Design review of a minibinder against a Bacteroidota acyl-CoA thioesterase

Target, the thioesterase or a domain of it: MKSASDIFRHKSKIEIRFADIDAFNHVNNARYLTYFEQARIEYFNEIIGWNYDWSKQGIILARAEIDFIVPVNLNDEVYVHTRCSRLGKKSFDLEYKMTRKDANSEITVCSGKTVMVAFDYEMQKSIEIPDDWKKIIRSHEGMQD

Starting binder, 93 residues: SHLPSPAESFAIHERAIELISELARRKYGSGFGVTITIPLPPDDAEDEDPYLVIELDTLSLRRRPFDSSVTYTTKTDPDLRAIRRRIIAEFAQ

Here is the predicted structure of the unmutated complex.
């Protein structure tokens, strides 16, 4: 049975900075979380709306799984594909596929998954995922209830 | 109190990746996977605080990407346990 959530519908171009490069002339592995964060911010603002008020509620990183496949250099042209693969009560999973553009192809250089938890800044507590977030994510990802 | 903020949670994950990557590079070179879990309340639990203790639930290193057949964890690898202890100490308040 094919899952409606197995397709990436969002793509972000990532700018690699000189400061991201370690002494071995490769992107420092810890920087990939920053690239995923940039992609996740674009994903949410593009599907929910750039005028959404994030001052009261947000998301917190609870779990990260990352596979480093091919090292990335300063001059590489890279993108992060992002999708939501699971919606729970307070948490949801985002999946990331980072690609490098080569002449005639794109190759996967890094893959990851983050578990995000809906969070209330004033209460400093996890909350149930707001219903408007869930509706929009399900519509964007083509998820079944 | 050992509750991480959202910014602290991100920083803890970054630090863990950095330290585990140094370890993995020394042992295996390249091509590995990392899993990091900070304990949070169960998704369906009624709880009062999402971050009761800064305890890294799981640090693991897969020898190859997407291949869990060779996996080192804090339960089985003293170097990963040392990394866990170092991170907890660095972020304790």
């Amino acid at each position: 049975m094919k899952s409606a959530s197995d397709i990436f519908r969002h793509k972000s171009k990532i700018e690699i900075r000189f400061a991201d490069i370690d002494a071995f002339n490769h992107v420092n592995n810890a920087r990939y979380l920053t690239y995923f964060e940039q992609a996740r911010i674009e994903y949410f603002n593009e599907i929910i709306g750039w005028n959404y008020d994030w001052s009261k509620q947000g998301i917190i990183l609870a779990r990260a799984e990352i596979d480093f496949i091919v090292p990335v250099n300063l001059n590489d042209e890279v993108y992060v594909h992002t999708r939501c693969s699971r919606l729970g009560k307070k948490s949801f999973d985002l999946e990331y596929k980072m690609t490098r553009k080569d002449a005639n192809s794109e190759i996967t250089v890094c893959s990851g998954k983050t578990v995000m938890v809906a969070f209330d800044y004033e209460m400093q507590k996890s909350i149930e995922i707001p219903d408007d977030w869930k509706k929009i994510i399900r519509s964007h990802e083509g998820m079944q209830d | 109190s050992h509750l991480p903020s959202p910014a602290e949670s991100f920083a803890i994950h970054e630090r863990a990746i950095e330290l585990i990557s140094e370890l993995a590079r020394r042992k295996y070179g390249s091509g590995f996977g990392v899993t990091i879990t900070i304990p949070l309340p169960p998704d369906d639990a009624e709880d009062e605080d999402p971050y009761l203790v800064i305890e890294l639930d799981t640090l693991s290193l897969r020898r190859r990407p997407f291949d869990s057949s060779v996996t080192y964890t804090t339960k089985t690898d003293p170097d990963l346990r040392a990394i866990r202890r170092r991170i907890i100490a660095e972020f304790a308040q």

The site combined a target helix, running from Asn29 past Glu37, with a strand spanning Ile59 to Phe68. The binder laid its first helix across both and paired its first strand with the target's, while its loops reached toward target Lys89 and Val117. All structures and binding outcomes were computed rather than measured. Each design altered the best binder so far, called the incumbent.

Design 1. The change was aspartate 43 to serine, in a binder loop that rested against target Lys89. Against the incumbent, predicted binding was judged equivalent. Serine made no lasting contact, which suggested that the original one contributed little.

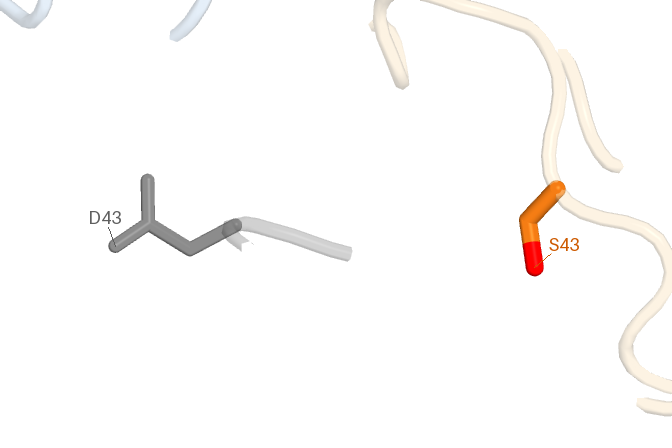
Aspartate 43 to serine, with the old side chain gray and the new orange; target residues, blue elsewhere, are too distant to appear. These views use one predicted model apiece and draw its polar contacts as dashes; the text goes by what most predictions agree on, which may be fewer bonds.

Design 2. The first helix took serine 9 to alanine and glutamate 14 to leucine. Ser9 had touched target Ile60 and hydrogen-bonded to the Leu61 backbone; Glu14 had formed a salt bridge with target Arg31 and a hydrogen bond with Thr34. Predicted affinity was neither gained nor lost. Alanine still met Ile60, and leucine settled against target Ala30 and Leu33, so nonpolar packing may have offset the missing polar bonds.

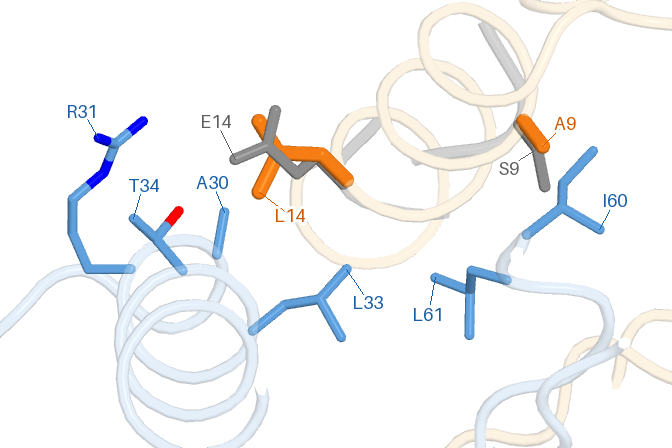
Serine 9 to alanine and glutamate 14 to leucine, with target Ala30, Arg31, Leu33, Thr34, Ile60 and Leu61.

Design 3. The changes were valine 34 to asparagine, in the strand, and aspartate 47 to glutamine, in a loop. Val34 had paired its backbone with target Ile66; Asp47 had no regular partner. The computed binding call was greatly weakened, and the binder could no longer be placed reliably. Asparagine favors strands much less than valine and may have disrupted the pairing, though neither change was tested alone.

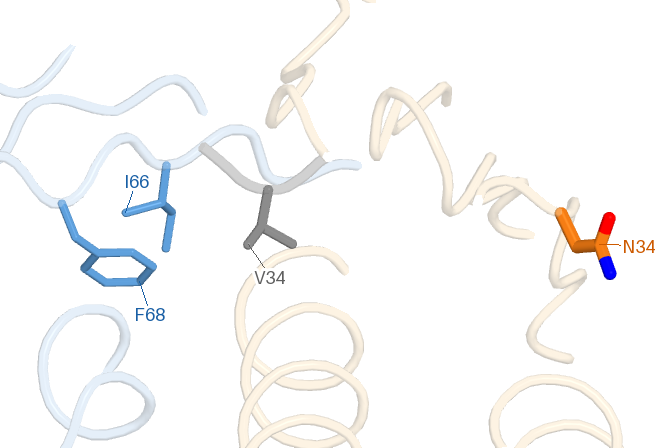
Valine 34 to asparagine, overlaid on the earlier pose, with target Ile66 and Phe68.

Design 4. Serine 9 to alanine, at the contact with target Ile60 and Leu61, was combined with proline 39 to serine, at a strand position with no consistent contact. Predicted binding was judged better, and both changes entered the incumbent. Ala9 kept only the Ile60 contact, and Ser39 found no steady partner. Alanine suits helices, and replacing proline frees a backbone amide, so either might have stabilized the binding surface.

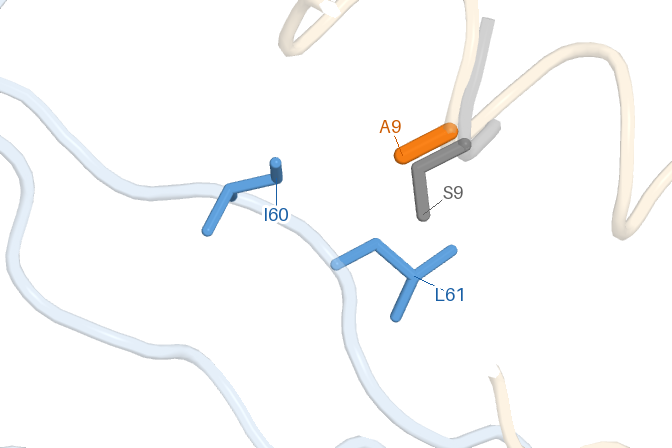
Serine 9 to alanine, beside target Ile60 and Leu61.

Design 5. Glutamate 14 to isoleucine replaced the salt-bridge partner of target Arg31, and arginine 64 to glutamine replaced a loop residue lying against target Ile69. Modelled affinity stayed about level. Ile14 met target Ala30 and Leu33, Gln64 lost contact, and binder Ile17 reached target Ile66. As with leucine, position 14 seemed able to trade charge pairing for hydrophobic contact.

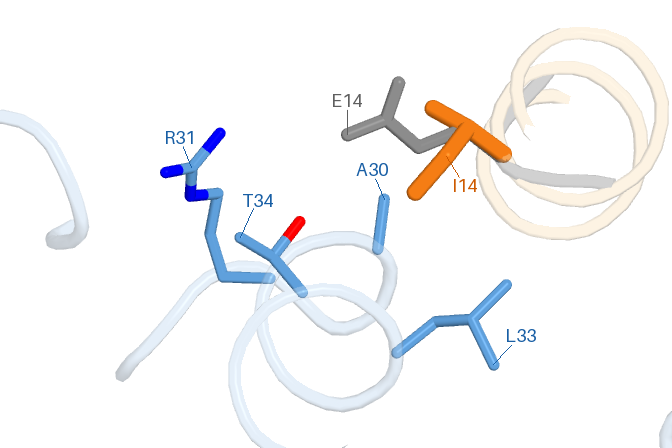
Glutamate 14 to isoleucine, with target Ala30, Arg31, Leu33 and Thr34.

Design 6. The changes were alanine 9 to phenylalanine, facing target Ile60, and proline 50 to phenylalanine, in a loop with no stable contact there. The predicted binding call was weakened. Phe9 still touched Ile60 and Phe50 found no partner, but the pose moved, separating binder Leu40 from target Ala62 and binder Arg64 from target Ile69. A ring at position 9 may have been too bulky, although Phe50 could also have contributed.

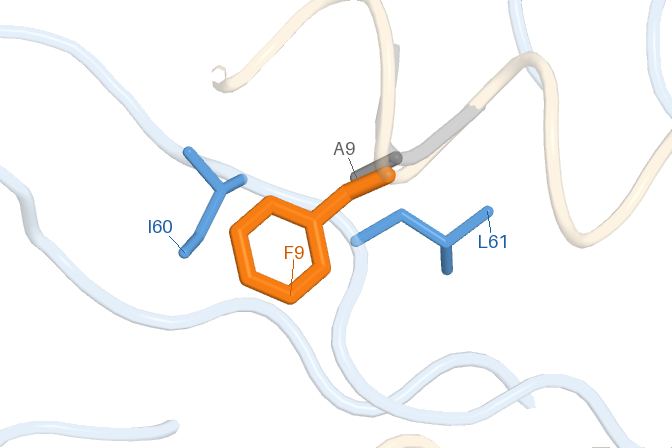
Alanine 9 to phenylalanine, beside target Ile60 and Leu61.

Design 7. Isoleucine 17 to glutamine altered a helix residue packed against target Asn29, Ala30 and Leu33, while glycine 31 to tyrosine altered a loop residue grazing target Phe68. Predicted binding was judged worse. Tyr31 leaned on Phe68 and Gln17 kept Ala30 and Leu33, but both Gln17 and binder Ser21 lost Asn29. A polar amide probably suited this largely hydrophobic patch poorly, though losing the flexible glycine may also have mattered.

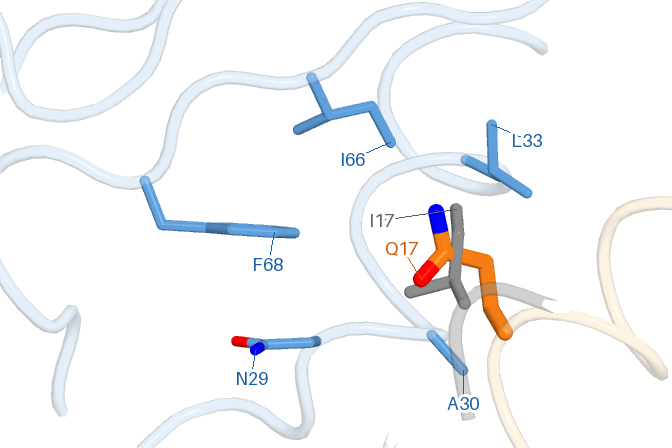
Isoleucine 17 to glutamine, with target Asn29, Ala30, Leu33, Ile66 and Phe68.

Design 8. The change was aspartate 43 to glutamine, where the loop now touched target Lys90. No affinity was predicted to be gained or lost. Glutamine only brushed target Ala62, Val117 and Ser126; binder Ser39 gained a hydrogen bond to target Arg63, while binder Arg62 lost its salt bridge to target Asp67. Position 43 again appeared not to need its charge.

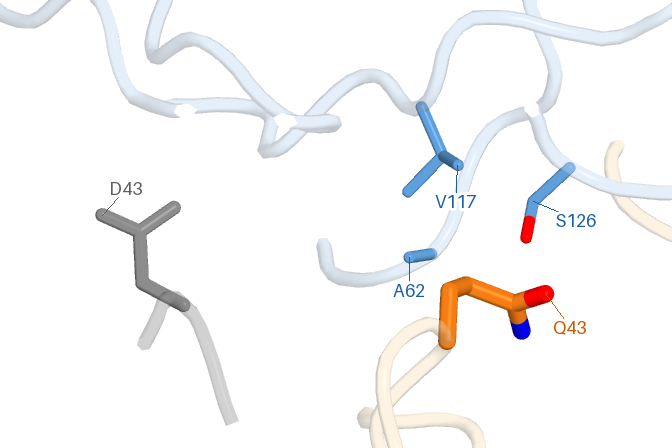
Aspartate 43 to glutamine, the old binder overlaid on the new pose, with target Ala62, Val117 and Ser126.

Design 9. Alanine 9 to aspartate, against target Ile60, came with aspartate 47 to asparagine, at a loop position lacking a partner. The computed binding call was weakened. Asp9 hardly reached target Ile60 and Leu61, and Asn47 stayed unengaged. Placing a charge against a hydrophobic side chain was the likelier cost, but the changes were not separated.

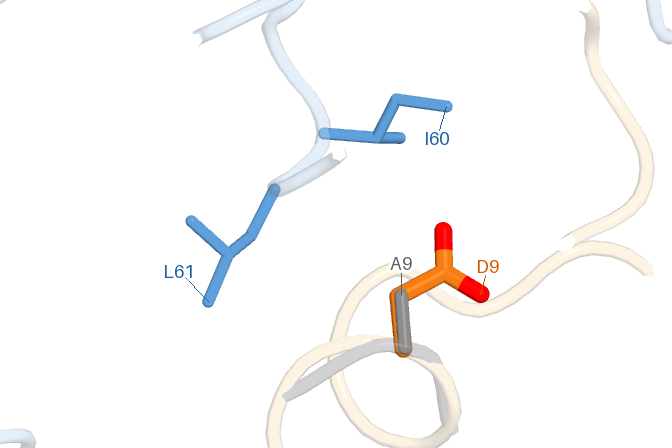
Alanine 9 to aspartate, beside target Ile60 and Leu61.

Design 10. One loop received glutamate 46 to proline and leucine 52 to aspartate; neither original residue had held onto the target. Predicted binding was judged better, and both were carried forward. Asp52 formed a salt bridge with target Lys90 and hydrogen bonds with the side chain and backbone of Ser126. Elsewhere, binder Gly31 bonded to target Asn29, and binder Phe32 reached target Ile69 and Val70. The carboxylate plausibly anchored the loop, while Pro46, still without contacts, may have stiffened it.

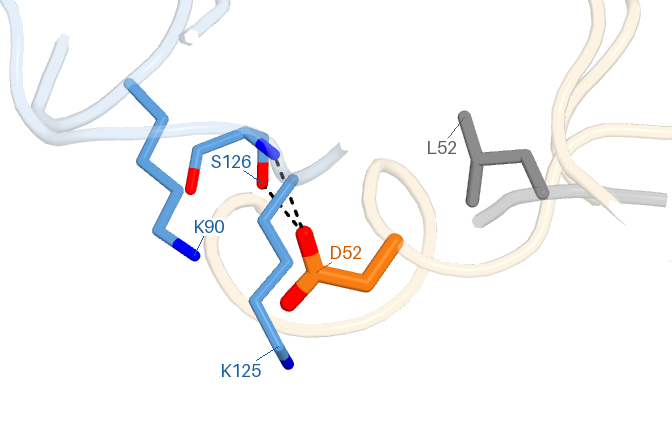
Leucine 52 to aspartate, the old binder overlaid on the new pose, with target Lys90, Lys125 and Ser126.

Design 11. The change was threonine 58 to aspartate, at a second-strand position with no sustained target contact. Predicted affinity was essentially unaffected. Aspartate also found no partner, and binder Pro41 slipped off target Ala62. The added charge was probably too remote to matter.

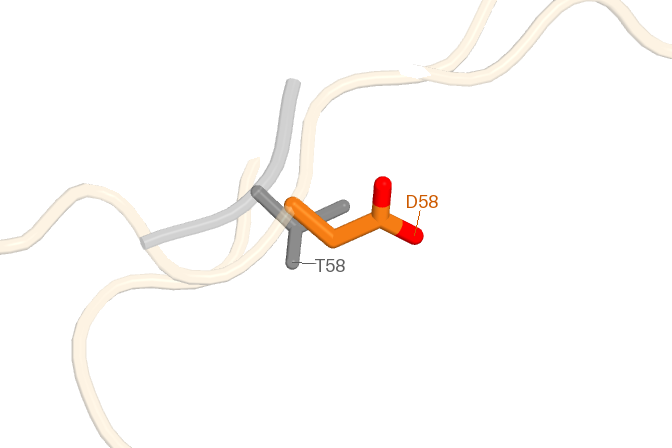
Threonine 58 to aspartate, with no target residue near enough to draw.

Design 12. Glutamate 48 to leucine replaced a loop residue that skimmed target Lys89, Lys90 and Ser126. The modelled binding call was weakened. Leucine made no steady contact, binder Pro41 left target Ala62, and binder Tyr51 left target Ala62 and Val117. Attraction between glutamate and the lysines may have helped position the whole loop despite so little direct contact.

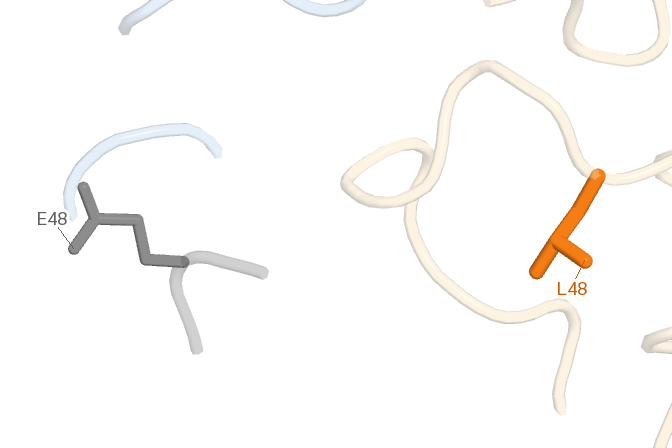
Glutamate 48 to leucine, the old binder overlaid on the new pose, with no target residue near enough to draw.

Design 13. The change was proline 50 to alanine, at a loop position without a steady partner. Predicted binding was judged better, and this became the incumbent. Alanine made no lasting contact either, though binder Thr37 now touched target Glu65. The contacts did not explain the gain; a small residue may have let the loop settle in a way that proline and phenylalanine did not.

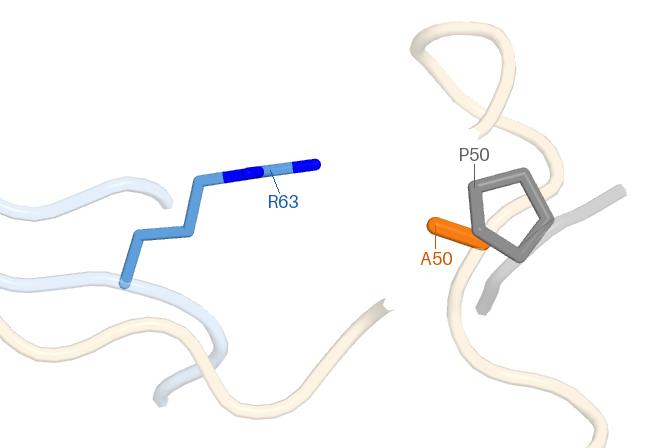
Proline 50 to alanine, near target Arg63.

Design 14. Serine 21 to threonine altered the helix residue that touched and hydrogen-bonded to target Asn29; arginine 85 to alanine altered an unengaged position in the second helix. Affinity was predicted neither to rise nor to fall. Threonine preserved both interactions and Ala85 remained unengaged, although binder Ile17 lost target Ile66 and Phe68. Retaining the hydroxyl probably made the exchange tolerable.

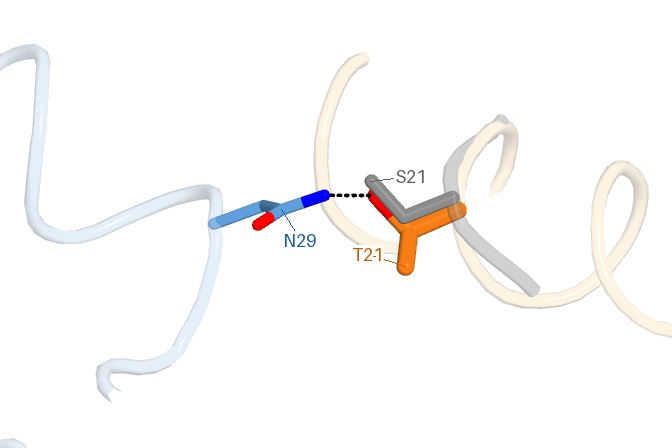
Serine 21 to threonine, beside target Asn29.

Design 15. The changes were isoleucine 36 to asparagine and glutamate 48 to tyrosine. In the incumbent, Ile36 paired its backbone with target Ile66 and packed against Phe68, while Glu48 touched target Lys89. The predicted binding call was greatly weakened. The pose shifted, Asn36 only grazed target Ala64, and Tyr48 had no partner. Losing a hydrophobic strand residue probably compounded the cost of removing Glu48, already seen with leucine.

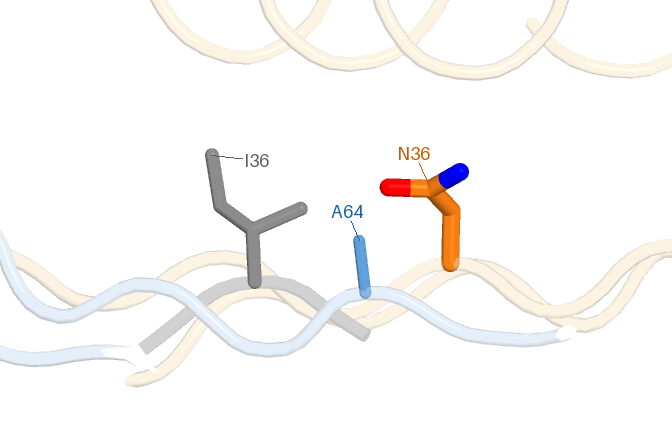
Isoleucine 36 to asparagine, the old binder overlaid on the new pose, with target Ala64.

Design 16. The first helix took glutamate 8 to glutamine and alanine 24 to leucine, neither at a position in regular contact with the target. Predicted binding was judged worse. The replacements made no steady contacts, but binder Ile17, Phe32 and Pro41 lost target Phe68, Ile69 and Arg63, respectively. The effect appeared indirect, and its cause remained unclear.

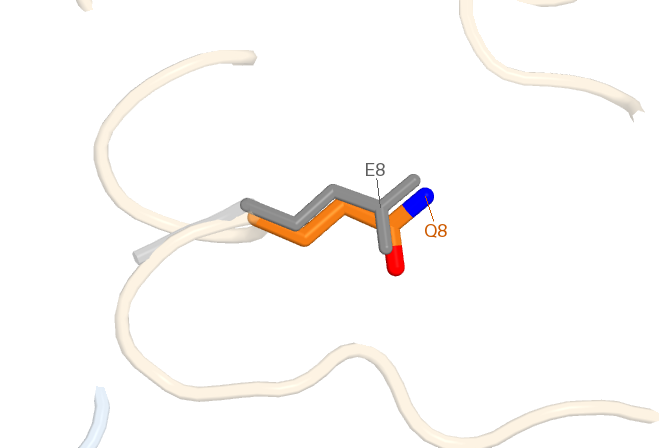
Glutamate 8 to glutamine, with no target residue near enough to draw.

The best binder was design 13, carrying Ala9, Ser39, Pro46, Ala50 and Asp52. Its predicted binding was far better than the starting binder's, and its interface was modelled with confidence.

Final sequence: SHLPSPAEAFAIHERAIELISELARRKYGSGFGVTITISLPPDDAPDEDAYDVIELDTLSLRRRPFDSSVTYTTKTDPDLRAIRRRIIAEFAQ

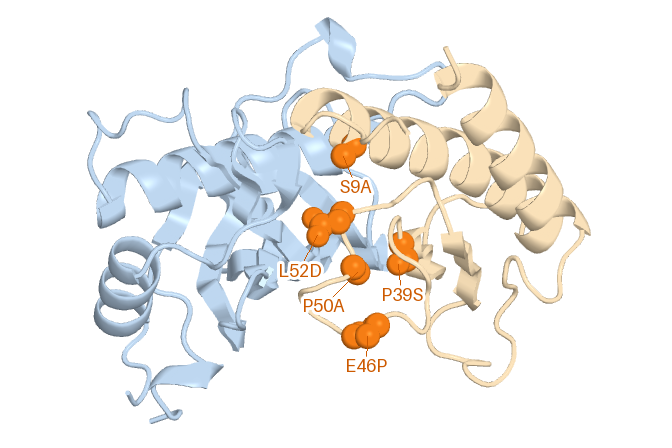
The final complex, target pale blue and binder pale orange, with side chains that differ from the start as orange spheres.

The predictions favored a binder that extended the target's sheet. Binder Gly33, Val34, Ile36, Ile38 and Leu40 paired with the target backbone from Phe68 to Ala62, with positions 34, 36 and 38 two residues out of their starting register. Branched hydrophobic side chains at 34 and 36 covered target Phe68, and binder Phe32 continued the packing to target Pro71.

On the binder helix, the favored pattern was a small, uncharged residue at 9 against target Ile60, Phe10 and Ile17 over target Leu33, and a hydroxyl at 21 for target Asn29. Position 14 accepted glutamate or an aliphatic residue. In the loop, the predictions favored acids at 48 and 52 near target Lys89, Lys90 and Ser126, and alanine at 50, while position 43 was permissive.

The clearest single change to avoid was leucine for binder Glu48. Asparagine at 34 or 36, glutamine at 17, and bulk or negative charge at 9 also accompanied weaker predicted binding, though each was tested only alongside another change.